# Editing a minibinder against MOTHER of FT and TF 1

The target is Protein MOTHER of FT and TF 1, a flowering-plant member of the phosphatidylethanolamine-binding protein family.

Target sequence: MAASVDPLVVGRVIGDVVDMFIPTLSVSVYFGSKHVTNGCDIKPSIAISPPKVAISGHSDELYTLVMTDPDAPSPSEPSMREWVHWIVVDIPGGTNPNRGKEILPYVGPRPPVGIHRFILVLFRQKAPLGLVDQPPTRANFNTRYFAGNLDLGLPVATVYFNSQKEPASKRR

The site lies mostly in loops near the target's N terminus, with a short helical stretch. It mixes nonpolar residues such as V9, M20 and I22 with charged ones such as D6, R12 and D19. The binder has 64 residues and faces the site with two helices.

Starting binder: MSEYEYSRAYAMRILSQVRGVLRELRAMSQSAEIRDELDFYEKVERTIEKFLPNLYAEYLRSLQ

Structure prediction before any mutation:
Amino acid sequence: MAASVDPLVVGRVIGDVVDMFIPTLSVSVYFGSKHVTNGCDIKPSIAISPPKVAISGHSDELYTLVMTDPDAPSPSEPSMREWVHWIVVDIPGGTNPNRGKEILPYVGPRPPVGIHRFILVLFRQKAPLGLVDQPPTRANFNTRYFAGNLDLGLPVATVYFNSQKEPASKRR
Amino acid sequence: MSEYEYSRAYAMRILSQVRGVLRELRAMSQSAEIRDELDFYEKVERTIEKFLPNLYAEYLRSLQ
């Protein structure tokens, strides 16, 4: 039943973070050799450094990337929804976030309780954004409000993964 | 395929999937979990139903 439904609906990413949108941009996301697909599991330990993100599109188009966690500090009581992990603006199409302007530095997943969703959202910009102020805190971030304030419209691509606290290492 | 045709086909596919889930949930014995799923999928259905005429209106404006 649910297996035949769009993963962004099943994962409640549409609803909790973004509104219905038409995906028109191709995005690939890797942590090391691990290809991120919607709903896959990513251990925090392989996501300490920023993922490799490649986007399609023409080089004269600019894109904004947001990575956010709607389940902070826990999915049963997400009192900090959303906790924003990364913001990069002015990314040229056909390139990667290293070619953009990093507004908020990457912080990897560190979910303290439960399984959290980590959503990467791409928006097509209408013009170069230039100076964009950092949010004053990562907690209680609102992706819709951020996009509205910058006139970014609806997303053009979204991908998410799940992550949870790793068990402590022990001798075998 | 035109931008409008692609967007409409995509939205209609999601709507069809959501309506399929709703039919199955409505046939199940009710529980708190089933009611939560119904509430969510009914919201998504309404969102897409509102989204479709907006796509069409935008398309008509592009013809001018």

All structures and binding effects here are computed rather than measured, so experiments might show something different. Each step edits the incumbent, meaning the best design so far, and is compared with it.

1. On binder helix 1, Y10 hydrogen-bonds to target D6 and rests against M20 and P23, while Q17 bonds to the target backbone at S4 and D6 and touches S4 and V5. What do Y10V and Q17L do together? They bring a large predicted loss, and the binder can no longer be placed reliably. Neither new side chain can hydrogen-bond, which may explain the result, though their effects cannot be separated.

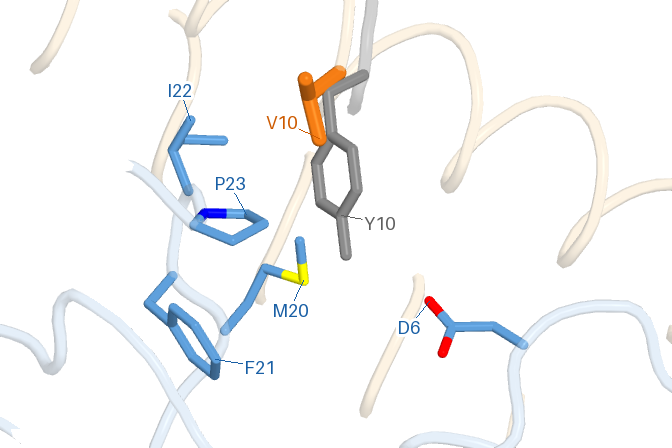
Y10V is shown with the old side chain in gray, the new one in orange, and target D6, M20, F21, I22 and P23 in blue. Only one of the repeated predictions is pictured each time, with dashes for its possible hydrogen bonds; the text follows the consensus of the predictions, so the two can differ.

2. Can Y10R alone stand in for the tyrosine that meets target D6, M20 and P23? The edit is computed to be strongly unfavorable, with no dependable bound arrangement. Arginine could in principle pair with the aspartate, so the result suggests that this spot needs the ring's packing as well as a polar tip.

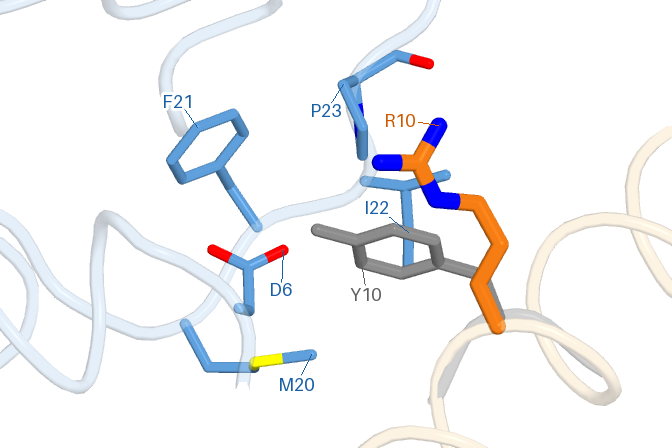
Y10R is laid onto the earlier design's pose beside target D6, M20 and P23.

3. Binder Q30 sits in the loop between the helices and has no lasting contact with the target. Does Q30M matter? It gives a predicted gain and joins the incumbent. The methionine makes no lasting contact either, so the interface does not explain the improvement.

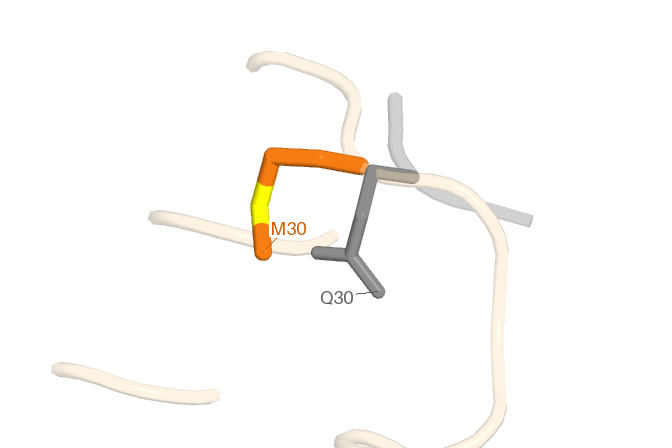
Q30M is shown with no target residue near enough to draw.

4. On helix 1, S7 touches target I22, and binder I14 lies against target D6 and M20. How does S7K fare with I14L? The predicted loss is large. K7 still touches I22, but L14 meets target V9 instead, while binder Y10 loses target M20 and binder E24 loses target M1. The helix's packing seems disturbed, and either edit could be responsible.

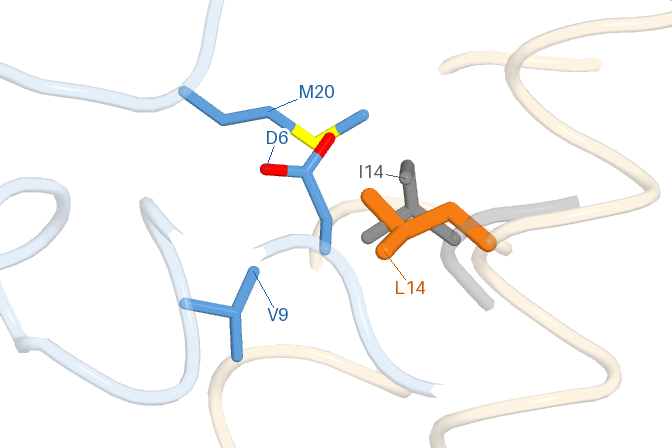
I14L is shown with target D6, V9 and M20.

5. On helix 2, Y41 covers target V9 and T47 only grazes target M20. What follows from Y41E and T47I? The pair is computed to be strongly unfavorable, leaving the binder's placement uncertain. Trading a ring for a charge beside a valine is a plausible cause, although this step does not isolate it.

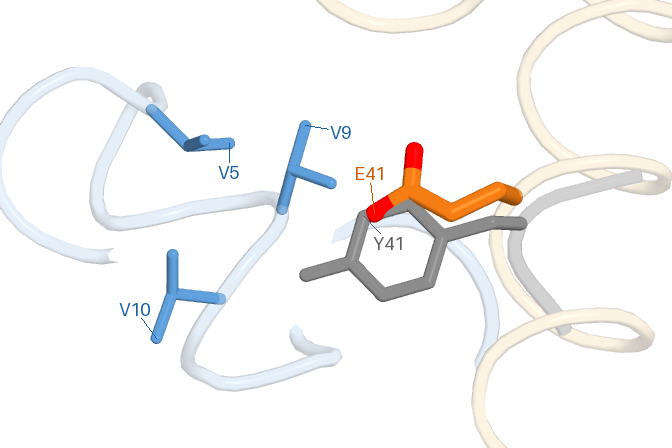
Y41E is overlaid on the earlier design's pose near target V5, V9 and V10.

6. Binder Y6 and S7 both touch target I22, and Y6 also hydrogen-bonds to the backbone of target P23. What happens with Y6H and S7L? A large predicted loss follows, and no reliable complex emerges. The smaller ring may give up packing, or the leucine may crowd I22.

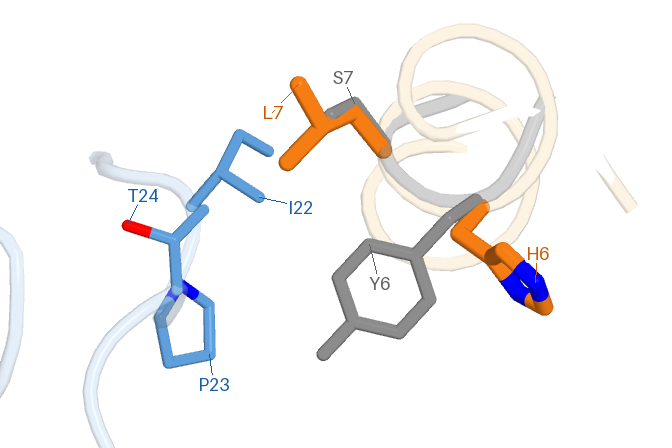
Y6H and S7L are laid onto the earlier design's pose by target I22, P23 and T24.

7. What does T47L do to the helix 2 position that grazes target M20? It is computed to be favorable and is carried forward. L47 lightly brushes target I14, G15, D19 and M20. Elsewhere, binder F51 gains contact with target L154, while binder Y6 loses its bond to target P23. Leucine suits a helix better than threonine and reaches farther, either of which may help.

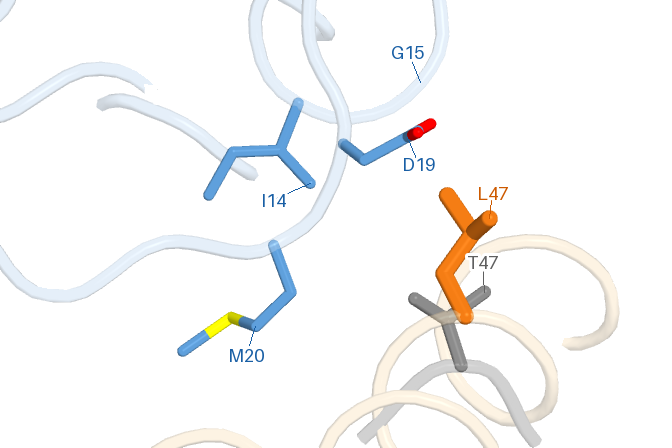
T47L is shown among target I14, G15, D19 and M20.

8. Also on helix 2, F40 leans on target R12 and G15, while Y56 has no persistent target contact. Where do F40H and Y56R lead? The result is a predicted gain, and both enter the incumbent. H40 stays against R12 and hydrogen-bonds to the backbone of target V9, while R56 remains unengaged. Binder L47 settles against target D19, and binder K43 comes near the like charge of target R144. The new hydrogen bond, impossible for a phenylalanine side chain, is a plausible contributor, but neither edit can be credited alone.

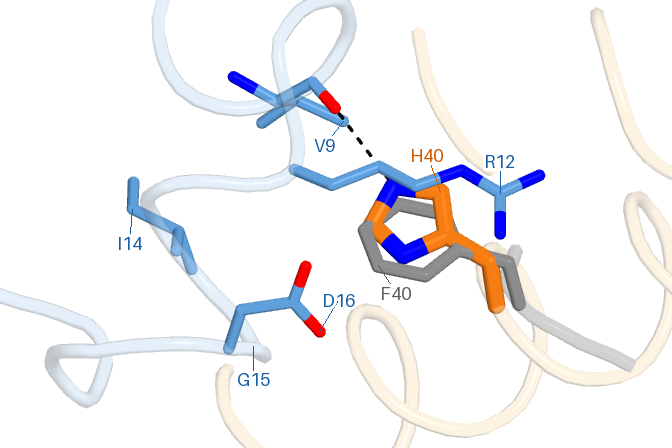
F40H is shown with target V9, R12, I14, G15 and D16.

9. Binder S7 lies against target I22, so what comes of the somewhat larger polar side chain in S7N? Predicted binding is about the same, and the incumbent stays. N7 keeps the contact, although binder Y10 loses its hydrogen bond to target D6. There appears to be room for a modest polar group here.

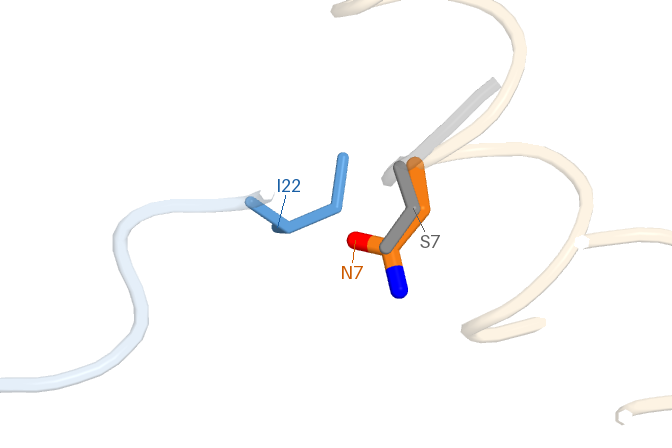
S7N is shown next to target I22.

10. On helix 1, E24 touches target M1. Does reversing its charge with E24K change anything? The computed effect is neutral, so the edit is not kept. K24 also touches M1, suggesting that the contact does not depend on the sign of the charge.

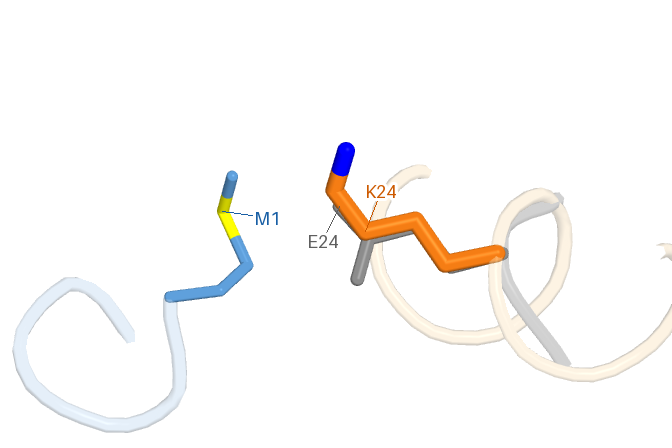
E24K is shown next to target M1.

11. In the incumbent, Y6 has no lasting target contact, while E37 on helix 2 forms a salt bridge with target R12. What is the effect of Y6L with E37I? The prediction hardly moves, and the incumbent remains. L6 stays unengaged, I37 only skims R12, and binder F51 picks up target F21. This salt bridge seems dispensable here, perhaps because binder D36 also pairs with R12, though the edits could offset each other.

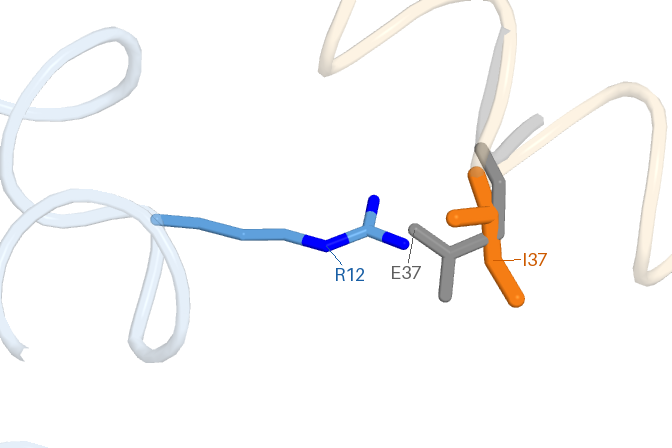
E37I is shown beside target R12.

12. On helix 2, L47 rests on target D19, and F51 spans target M20, I22 and L154. How do L47I and F51A compare with the incumbent? They are computed to be strongly unfavorable. I47 meets M20, A51 has no persistent contact, and binder K43 is no longer close to target R144. Removing the ring probably uncovers a nonpolar patch, but the isoleucine may share the cost.

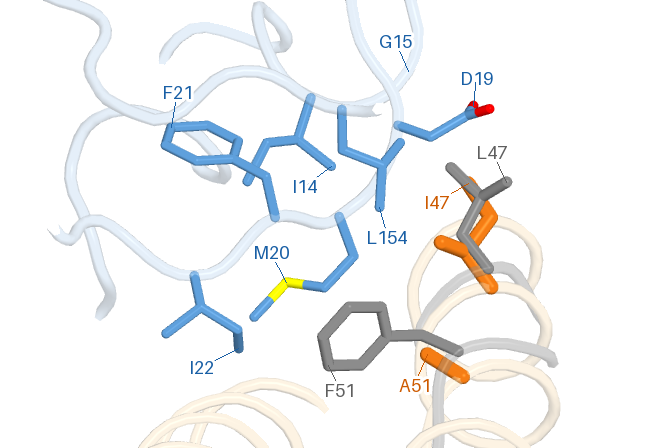
L47I and F51A are shown with target residues including D19, M20, I22 and L154.

13. What if E24T shortens the binder side chain that reaches target M1? Predicted binding is essentially unchanged, and E24 stays. T24 has no regular contact with the target, so, as with the lysine, the inference is that this position contributes little.

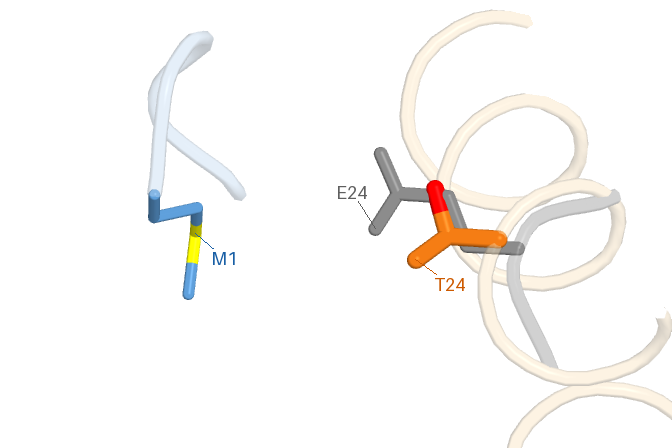
E24T is shown with target M1.

14. Binder E37 pairs with target R12, and V44, farther along helix 2, nestles against target V9 and I14. What do the tryptophans of E37W and V44W bring? They bring a large predicted loss, with no trustworthy placement of the binder. Since position 37 accepts a different edit in step 11, crowding at 44 is the likelier cause, though neither tryptophan is tried alone.

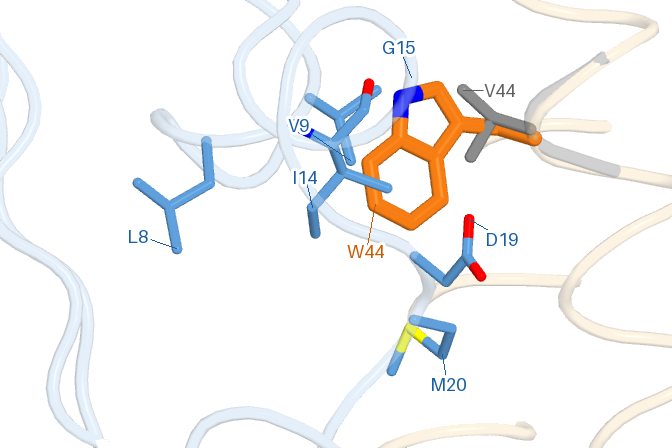
V44W is overlaid on the earlier design's pose among target L8, V9, I14, G15, D19 and M20.

15. Binder F51 covers target M20, I22 and L154. How does the larger ring of F51W fare? It is computed to be strongly unfavorable. W51 keeps M20 and I22 but exchanges L154 for target F21. Binder Y6 regains I22, while binder K43 and L47 lose their packing against target G15 and D19, respectively. The extra bulk may lever helix 2 out of position.

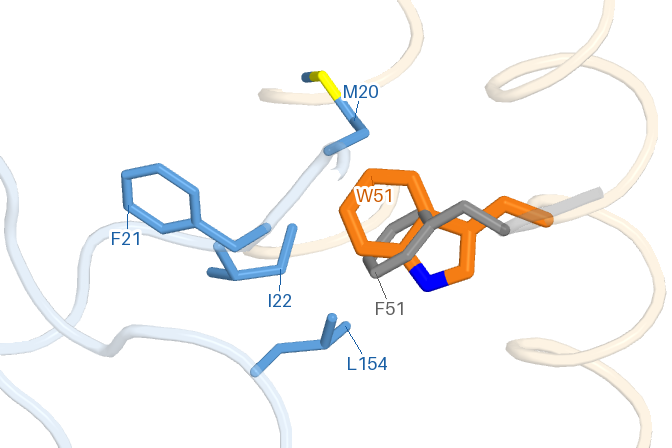
F51W is shown with target M20, F21, I22 and L154.

16. On helix 2, I48 sits against target M20. What happens when I48Y introduces a ring and a hydroxyl? The outcome is a large predicted loss. Y48 keeps M20 and bonds to the backbone of target F21, and binder Y6 regains target I22 and its bond to P23. However, binder Y10 and I14 both lose M20, and binder K43 stops packing against target G15. The added hydrogen bonds apparently cannot repay the disrupted fit around the methionine.

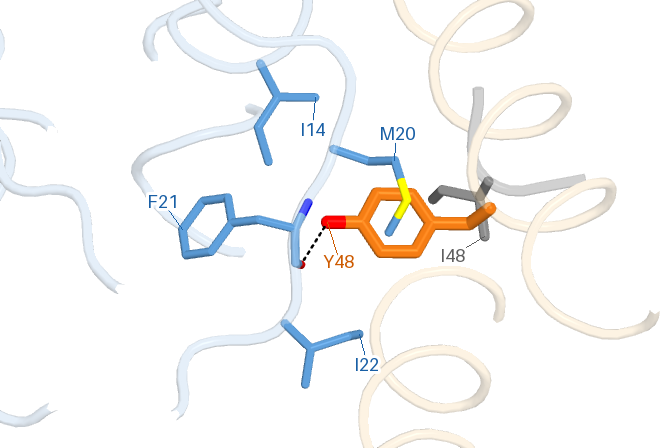
I48Y is shown with target I14, M20, F21 and I22.

17. Binder L47 lies against target D19. Does the small polar side chain of L47S suit that neighbor? The edit is computed to be unfavorable. S47 just brushes target M20, and binder K43 loses both its backbone hydrogen bond and its packing at target G15. With threonine also ranking below leucine, a longer, helix-friendly nonpolar residue seems to support this region better.

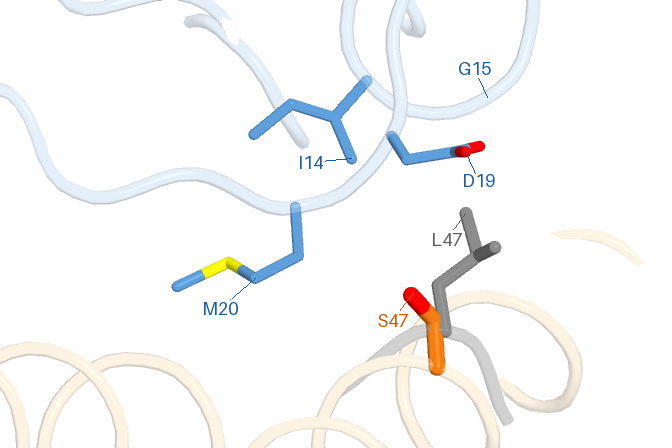
L47S is shown among target I14, G15, D19 and M20.

18. Binder S7 touches the nonpolar target I22, so what does S7V do? It produces a large predicted loss. V7 still touches I22, and the contacts do not explain the drop. A branched nonpolar side chain may fit this part of the helix poorly, whereas serine and asparagine are accommodated.

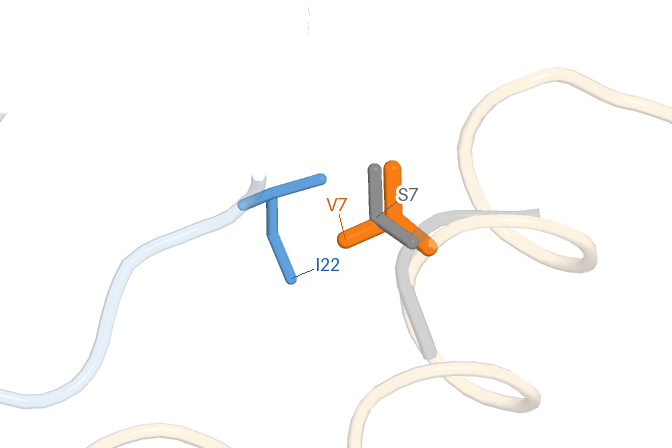
S7V is shown beside target I22.

19. Binder I14 meets target D6 and M20. What comes of the smaller, more polar I14T? There is no appreciable predicted change, and the incumbent stands. T14 keeps M20 but not D6, and binder Y6 touches target I22 again. Threonine branches close to the backbone, as isoleucine does, which may preserve the M20 contact that the leucine variant lacks in step 4.

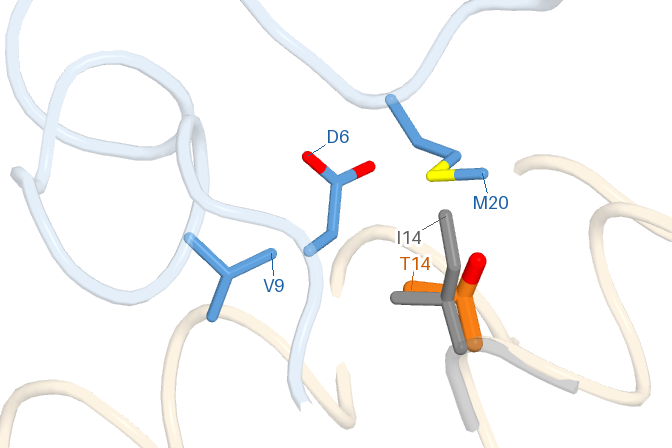
I14T is shown with target D6, V9 and M20.

The best design overall is the incumbent from step 8. It carries Q30M, F40H, T47L and Y56R, has a confidently modelled interface, and shows a large predicted gain over the start.

Final binder: MSEYEYSRAYAMRILSQVRGVLRELRAMSMSAEIRDELDHYEKVERLIEKFLPNLRAEYLRSLQ

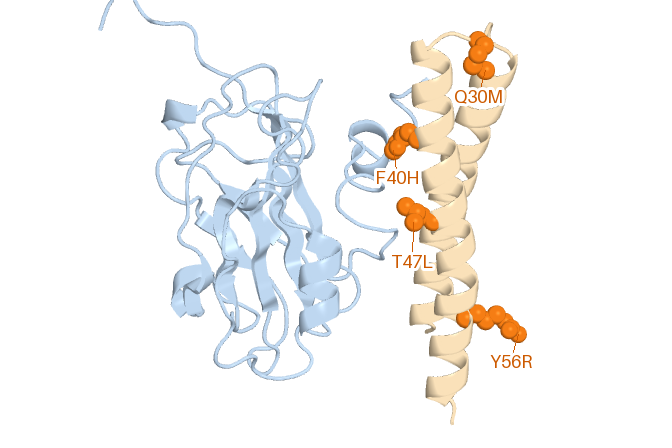
The whole final complex is shown with the target in pale blue, the binder in pale orange, and the side chains changed by Q30M, F40H, T47L and Y56R as orange spheres.

Against this target, the predictions favor closely fitted nonpolar packing around target M20, supplied by binder Y10, I14, I48 and F51. They prefer tyrosine at 10, isoleucine over tyrosine at 48 and phenylalanine over tryptophan at 51, while 14 accepts isoleucine or threonine. Nearby, they favor leucine over small polar residues at 47, and a small polar residue at 7. Binder Y41 and V44 cover target V9 and appear worth keeping, although that evidence comes only from paired edits.

Polar contacts complete the favored interface: binder Q17, H40 and K43 hydrogen-bond to the target backbone, and binder D36 and E37 pair with target R12. Binder positions 6, 24 and 37 seem to allow some variation. The predictions argue against arginine at 10, valine at 7, and larger side chains at 48 or 51, where new contacts come with the loss of neighboring packing.